# Fitting a minibinder to IF-2 subunit alpha

An exposed phenylalanine sits among the strands and loops of this site on translation initiation factor IF-2 subunit alpha, from DPANN archaea. Facing it is an 83-residue helical minibinder.

Target: MQGMLLKKSGYPEENEIVLCTVTAVKYTSVFVKVNFYDKSGMIHISEISPGRIRNIRDYVKEGKVIVCKVLSVNKEKGHIDLSLRRVNETQRRAKMEEVRQEQKAQKIVEFVAEKLKMTARELYDKLSEKILEEYDSLYNCFSDVVAGEVTLKELGVDPMIADEITDVVMQRVKLPEVELKGEFKLSTYDPDGVGIIKEALAQATKINKDAKITYVGGGRYDVVLYSQDYKSAEKMLEKMSTAVIDFMESKGGQASFQKIESK

Starting binder: MTAREAYDQLSPEDKDHFVHMLEAGIDPEYYVSSLEKMAKKNPDNEELKRFTAGFKKVVSAAKKSGNPEEFYEEIKKEYRESQ

Modelled complex:
């Protein structure tokens, strides 16, 4: 990933999933740069693919960016032994997503650096000096800023820089969605009970058409919705529950609602 | 046999490989040990045996010289100047 400003000190941990750039492909080994650590590493041919390899160049090429697992680190001699074949697709995708997220964080830094008439490298280094003491990436810190868990000023970032970065972060970084769940218990003795219950549940979907309602047996109905703002979602869930309960009671039925807490 | 003599017996491709190993910071004794393990697991691979023996001769001779680091720096410098 050329152009990334991320720098990590020291050596990666054993079993860590790392991004590597192939620097040389030789008879029995692939030599790499371990990206972000500024360290060299090696992949033996036996760690390229689970099967027999007739031509190592069918799997890797100089300049190719690959995701590897750290097999061992010898800090005294500076060895990093790596494996390509021991990285599963889930691990590879997760690492690539981490890199994409940090690229987004870097674009924010580049934008603010231009506004402040600084180089991107200069601003990135000032931020990372403070942020990486507490966080493993700028993007993770920016997510906590959006969530209200931390401020850049609390981390010791210069107040003017902190204000400018925060303004852009609040506009461009989205929190992961949270899942809110609840359960309705609905019953009625009315001959048209199925129709009454369907209309009651329609009151909830009128309020939030993206809510998912599933019958789970015994007069119970699970409600699931997703939101980036937990407080707003709770308020909406309360509004939905009230509408369903009021409708059921207006038709002579029984209704209750219970919010299901997530771990 | 001297480390220089053993190194000079390597093919151009094997010399290139040896220097890349050194430039990557890999300990030559460690590397030879790993090649020997691979060769034992693949006893029918005559090319791997030849390759491993060649690297072992260089590393063993350099160790016997009492100053392997000086020799390794010398061949790295020569390689860079030839490129």
């Amino acid at each position: 990933m050329q152009g990334m400003l991320l720098k990590k000190s020291g050596y990666p941990e054993e079993n860590e999933i790392v991004l590597c750039t192939v620097t040389a492909v030789k008879y029995t080994s692939v030599f790499v740069k371990v990206n972000f650590y500024d360290k060299s590493g090696m992949i033996h041919i036996s760690e390229i693919s689970p099967g027999r390899i007739r031509n190592i160049r069918d799997y890797v090429k100089e300049g190719k960016v690959i995701v590897c697992k750290v097999l061992s680190v010898n800090k005294e001699k500076g060895h990093i032994d790596l494996s390509l074949r021991r990285v599963n697709e889930t691990q590879r995708r997760a690492k690539m997503e981490e890199v994409r997220q940090e690229q987004k964080a870097q674009k924010i830094v580049e934008f603010v650096a231009e506004k402040l008439k600084m180089t991107a490298r200069e601003l990135y280094d000032k931020l990372s000096e403070k942020i990486l003491e507490e966080y493993d990436s700028l993007y993770n810190c920016f997510s906590d800023v959006v969530a209200g868990e931390v401020t850049l000023k609390e981390l010791g970032v210069d107040p003017m820089i902190a204000d400018e970065i925060t303004d852009v972060v609040m506009q461009r970084v989205k929190l992961p969605e949270v899942e809110l769940k609840g359960e309705f218990k609905l019953s009625t003795y009315d001959p048209d009970g199925v129709g009454i219950i369907k209309e009651a549940l329609a009151q909830a979907t009128k309020i939030n058409k993206d809510a998912k309602i599933t019958y789970v047996g015994g007069g119970r109905y699970d409600v699931v919705l997703y939101s980036q703002d937990y407080k707003s979602a709770e308020k909406m869930l309360e509004k939905m529950s009230t509408a369903v309960i009021d409708f059921m009671e207006s038709k002579g039925g029984q209704a209750s609602f219970q919010k299901i807490e997530s771990k | 046999m001297t480390a220089r003599e053993a190194y000079d017996q390597l093919s151009p491709e094997d010399k290139d490989h040896f220097v890349h190993m050194l430039e990557a910071g890999i300990d030559p004794e460690y590397y030879v040990s790993s090649l020997e393990k691979m060769a034992k697991k693949n006893p029918d691979n005559e090319e791997l045996k030849r390759f491993t023996a060649g690297f072992k001769k260089v590393v063993s001779a350099a160790k016997k010289s009492g100053n392997p680091e000086e020799f390794y720096e010398e061949i790295k410098k020569e390689y860079r100047e030839s490129q």

Binder helix 2 covers that phenylalanine, target F31, and the following loop reaches target K77 and H79. Helix 3 crosses target T28, M42 and H44, while helix 4 meets target Y27.

All structures and outcomes come from comparing computer predictions, not from measurements. Each mutant is built on the best design so far, called the reference.

## 1. A24F/S34N

Is the A24F/S34N mutant predicted to bind the target worse?

Result: Yes, worse. On helix 2, F24 keeps alanine's contact with target F31 and adds target S40 and G41. On helix 3, N34 loses serine's hydrogen bond to target H44. Binder H17 also leaves target F31.

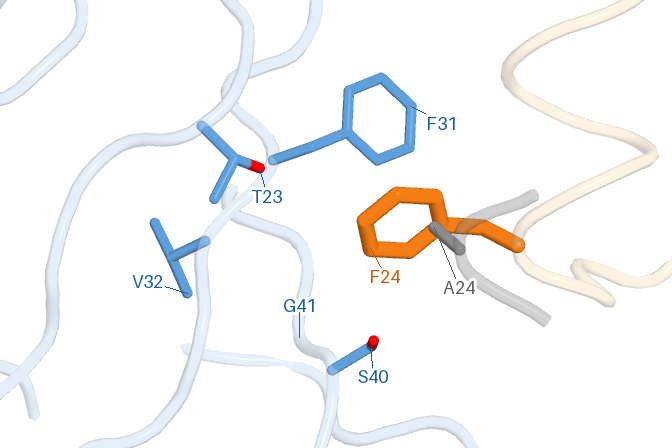
A24F near target F31, S40 and G41, with the old side chain gray, the new orange and target residues blue. The close-ups each come from a single predicted structure, whose polar contacts are dashed; only those that persist from model to model count as bonds in the text.

## 2. I26Y/Y30R

Is I26Y/Y30R harmful or helpful?

Result: Harmful, by prediction. Loop residue Y26 settles against target M42, H79 and D81. On helix 3, R30 trades tyrosine's packing and hydrogen bond for a salt bridge to target D81. Charge pairing may not replace the ring.

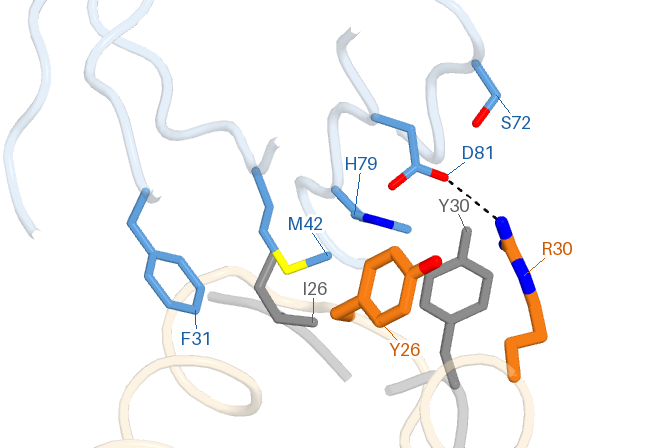
I26Y/Y30R beside target M42, H79 and D81.

## 3. H17R/S34L

How does H17R/S34L alter recognition of the target?

Result: Predicted recognition worsens greatly. The mutations remove a helix 2 histidine lying against target K26, Y27 and F31, and the hydroxyl bonded to target H44. The mutant cannot be placed reliably, so its contacts are unknown.

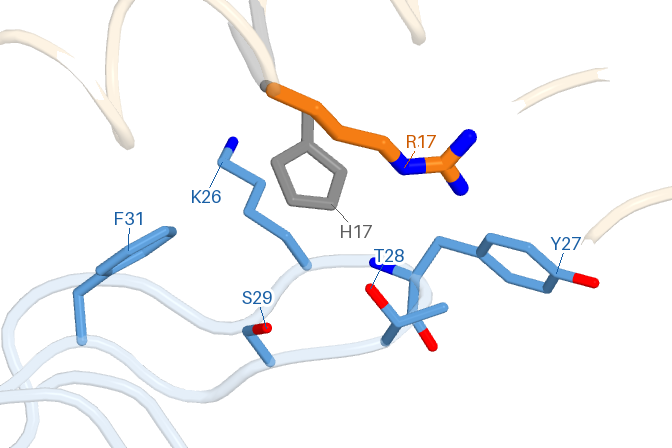
H17R overlaid on the reference pose, near target K26, Y27 and F31.

## 4. I26M/L48V

Does I26M/L48V make this a weaker binder?

Result: Yes, weaker in the model. M26 reaches target M42 and H79, which isoleucine only grazes, but V48 on helix 4 loses a backbone hydrogen bond to target Y27.

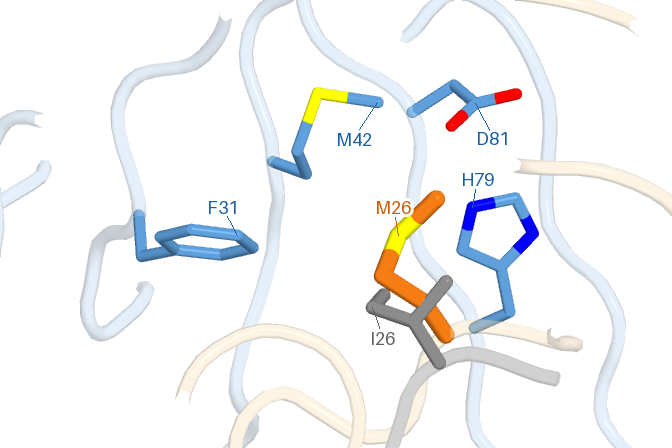
I26M beside target F31, M42 and H79.

## 5. M21W/I26L

Is M21W/I26L expected to bind worse?

Result: Yes, worse. On helix 2, W21 keeps methionine's contact with target F31 and adds hydrogen bonds to target T28 and S29. L26 meets target M42 and H79. However, the binder shifts, perhaps to accommodate the bulky indole, and its H17, H20 and D27 each lose packing.

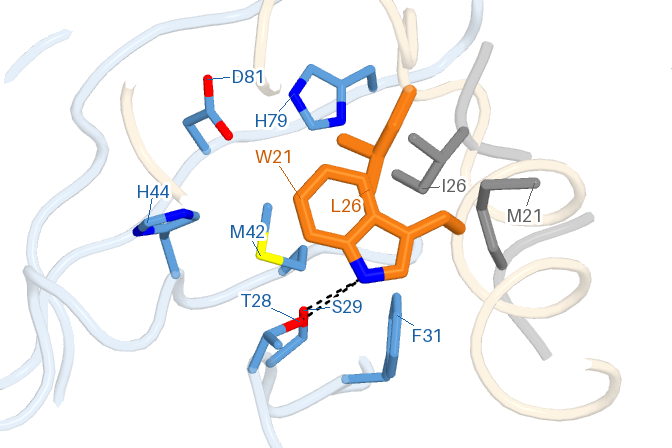
M21W/I26L among target T28, S29, F31 and M42.

## 6. I26L/L48M

Does I26L/L48M harm or help?

Result: It harms, the prediction suggests. L26 fits more closely against target F31, M42 and H79, but hydrogen bonds vanish from binder position 48 to target Y27 and from binder S34 to target H44.

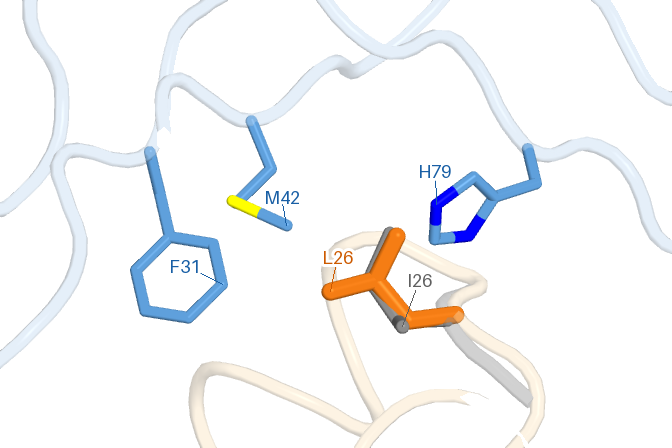
I26L beside target F31, M42 and H79.

## 7. D27N/Y30N

How does D27N/Y30N change recognition?

Result: Modelled recognition worsens. Binder D27 forms a salt bridge with target K77, and binder Y30 lies against target H79 and D81. Neither asparagine holds a lasting contact, plausibly because one lacks the charge and the other the reach.

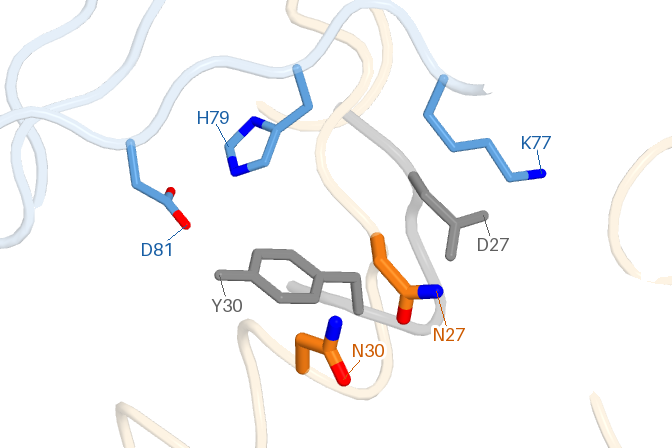
D27N/Y30N near target K77, H79 and D81.

## 8. H20K/S34Y

Does H20K/S34Y weaken the binder?

Result: No, predicted binding is stronger, and this becomes the reference. Where serine bonds to target H44, Y34 rests against target T28 and H44 and hydrogen-bonds to the backbone of target T28 and I45. On helix 2, K20 keeps histidine's packing despite the like charge of target K26. Tyrosine's reach may help, but neither mutation is tested alone.

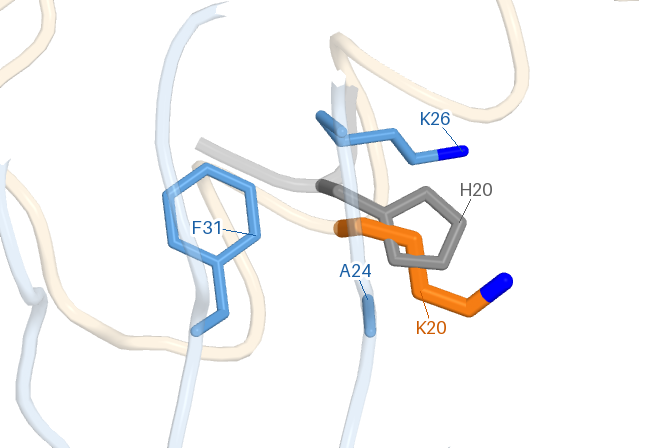
H20K beside target A24, K26 and F31.

## 9. A24T/Y34Q

Is A24T/Y34Q going to bind worse?

Result: Yes, far worse by prediction. T24 touches target F31 as alanine does. Q34 still meets target H44, but gives up tyrosine's backbone hydrogen bonds and its packing against target T28, a plausible source of the decline.

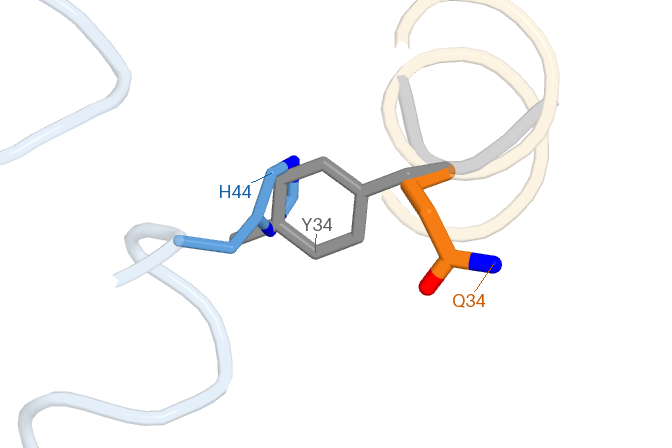
Y34Q beside target H44, with the old binder overlaid on the new pose.

## 10. D16M/D27S

Is D16M/D27S harmful or helpful?

Result: Very harmful, in the model. M16 on helix 2 forfeits the salt bridge to target K26, and S27 scarcely reaches target K77. Binder E13 and D14 pair with target K26 instead, apparently without making up the loss.

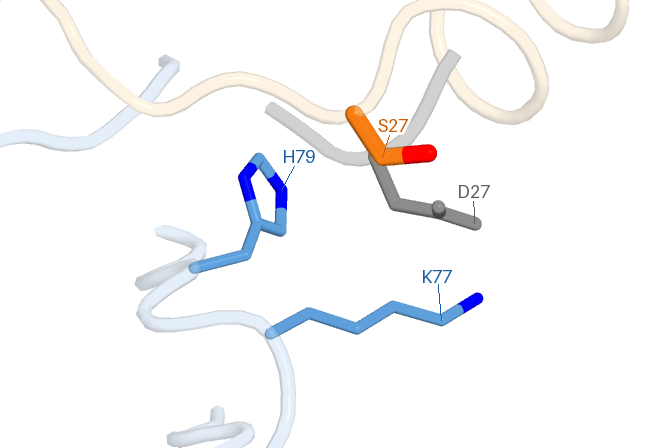
D27S near target K77 and H79.

## 11. H17K/K20V

How does H17K/K20V affect recognition?

Result: Predicted recognition worsens sharply, and no dependable arrangement emerges. In the reference, both positions lie against target K26 and F31. Lysine at 17, like arginine earlier, may suffer from placing a positive charge near target K26.

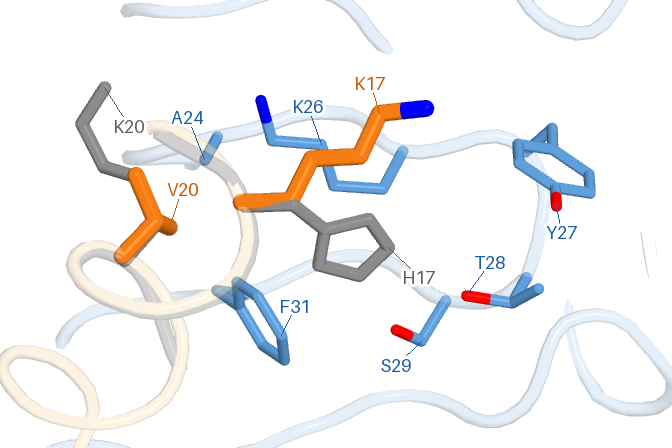
H17K/K20V overlaid on the reference pose, near target A24, K26 and F31.

## 12. E47R/F51L

Does E47R/F51L make a weaker binder?

Result: No, a stronger one by prediction, and it becomes the reference. On helix 4, R47 lies against target Y27, which glutamate only brushes, and L51 preserves phenylalanine's contact with that ring. Binder H17 gains packing and a hydrogen bond with target T28. Arginine often suits aromatic surfaces, though either mutation could be responsible.

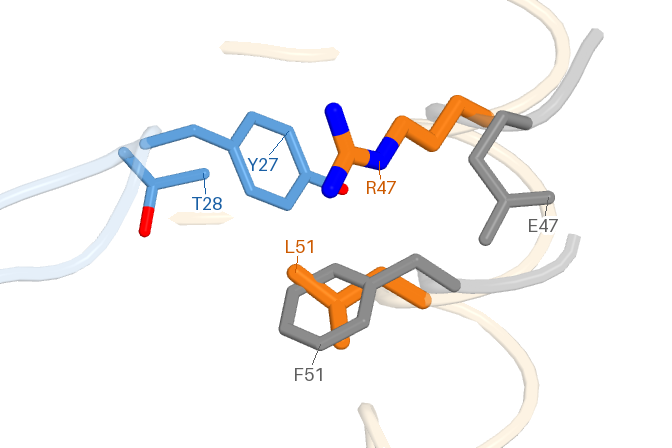
E47R/F51L beside target Y27 and T28.

## 13. M21Y/D27N

Is M21Y/D27N predicted to bind worse?

Result: Yes, far worse. In the reference, binder M21 meets target F31 and binder D27 meets target K77. The mutant's placement is too uncertain to show whether added bulk or lost charge matters more.

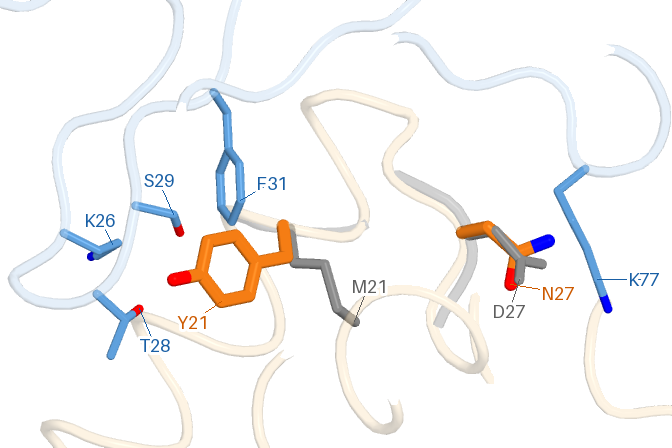
M21Y/D27N overlaid on the reference pose, near target F31 and K77.

## 14. I26A/Y30F

Does I26A/Y30F harm or help?

Result: It greatly harms predicted binding, leaving no trustworthy complex. Alanine trims a side chain that covers target F31 and M42, while phenylalanine lacks the hydroxyl that bonds to target H44 and D81. Both losses may contribute.

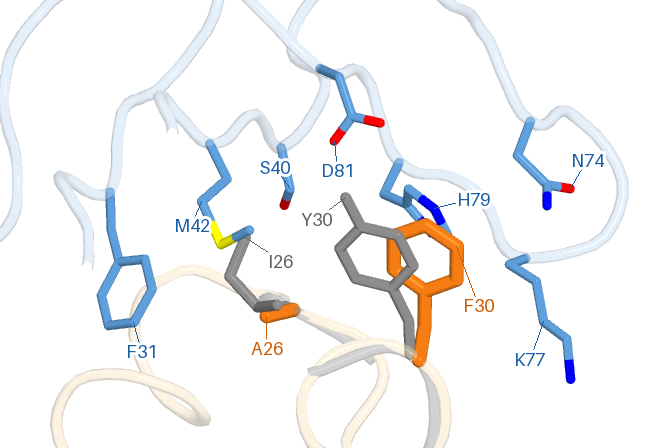
I26A/Y30F overlaid on the reference pose, near target F31, M42 and D81.

## 15. E29I/L35Y

How does E29I/L35Y alter recognition?

Result: Computed recognition becomes much worse. On helix 3, position 29 has no stable target contact either way. Y35 keeps leucine's packing and adds hydrogen bonds to target S29, H44 and the T28 backbone. Meanwhile binder H17 and Y30 lose theirs to target T28 and H44, suggesting competition for partners.

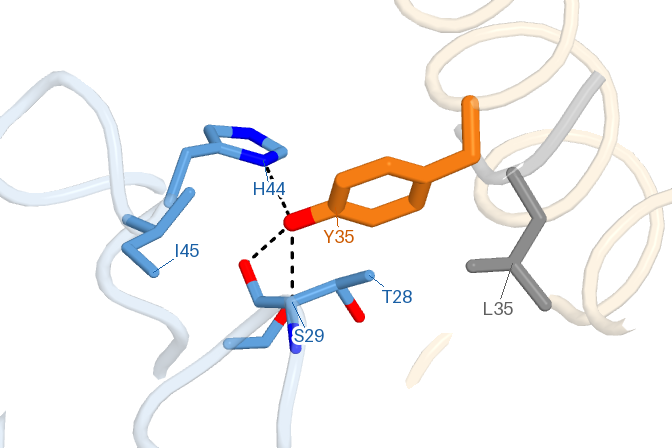
L35Y among target T28, S29 and H44.

## 16. A24V/D27E

Does A24V/D27E weaken binding?

Result: Yes, modelled binding is weaker. V24 retains alanine's contacts with target F31 and S40. The longer E27 meets target H79 instead of K77, and binder Y30 loses its bond to target H44. Keeping the charge may not suffice.

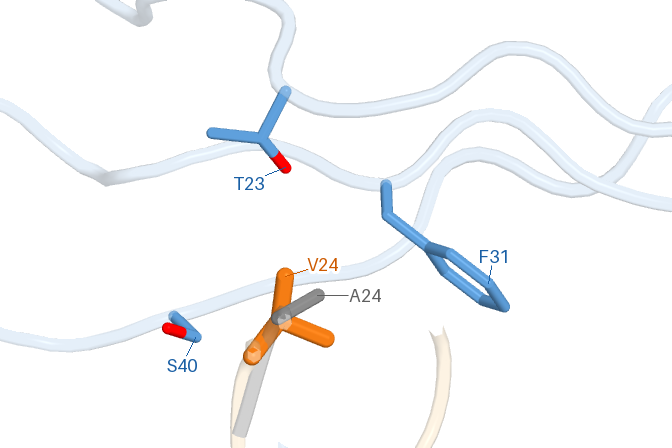
A24V beside target T23, F31 and S40.

## 17. K20Q/R47K

Is K20Q/R47K expected to bind worse?

Result: No, about equally, so the reference stays. Q20 replaces a like-charge encounter with a hydrogen bond to target K26, and K47 still rests on target Y27. Binder H17 loses its bond to target T28, possibly offsetting any gain.

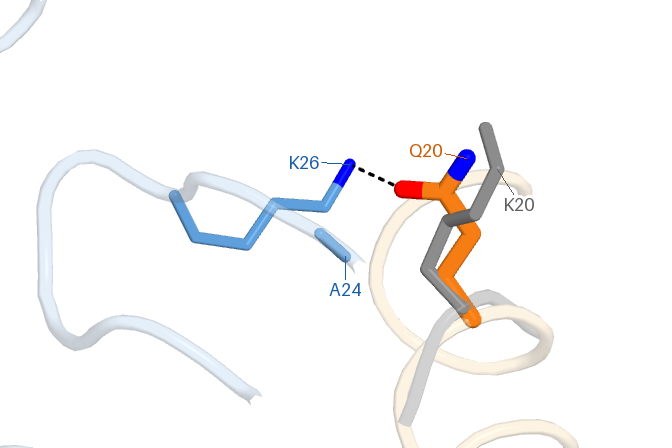
K20Q beside target A24 and K26.

## What this target wants

The best design carries H20K/S34Y/E47R/F51L and is predicted to bind far better than the start.

Final binder: MTAREAYDQLSPEDKDHFVKMLEAGIDPEYYVSYLEKMAKKNPDNERLKRLTAGFKKVVSAAKKSGNPEEFYEEIKKEYRESQ

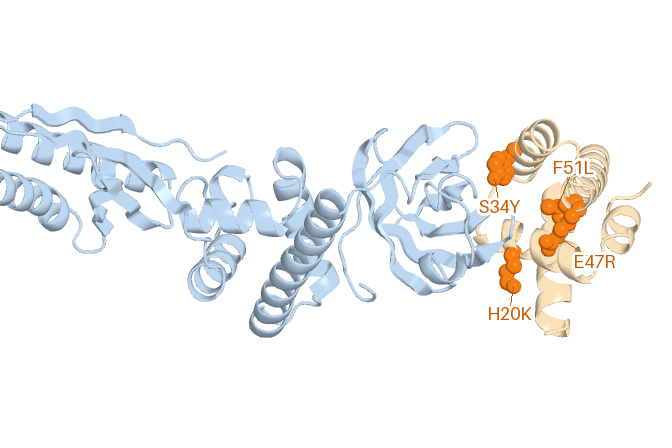
The final complex, with the target pale blue, the binder pale orange and the H20K/S34Y/E47R/F51L side chains as orange spheres.

Because mutations come in pairs, preferences at single positions are inferences. The predictions favor tyrosines on binder helix 3 that both pack and hydrogen-bond: Y30 bonds to target H44 and D81, Y34 to the target T28 backbone, and Y31, never varied, to target T28 and S29.

Around target F31, they favor binder H17, M21, a small A24 and a branched I26. Binder aspartates 16 and 27 suit target K26 and K77. Target Y27 pairs well with a long, positive side chain at binder position 47, alongside leucines 48 and 51. Binder position 20 accepts lysine or glutamine.

The predictions argue against arginine or lysine at binder position 17, aromatic rings at 21 or 35, anything larger at 24, and replacing I26, D27 or Y30. Extra contacts alone are a poor guide here, since several mutants that add them disturb existing ones and fare worse.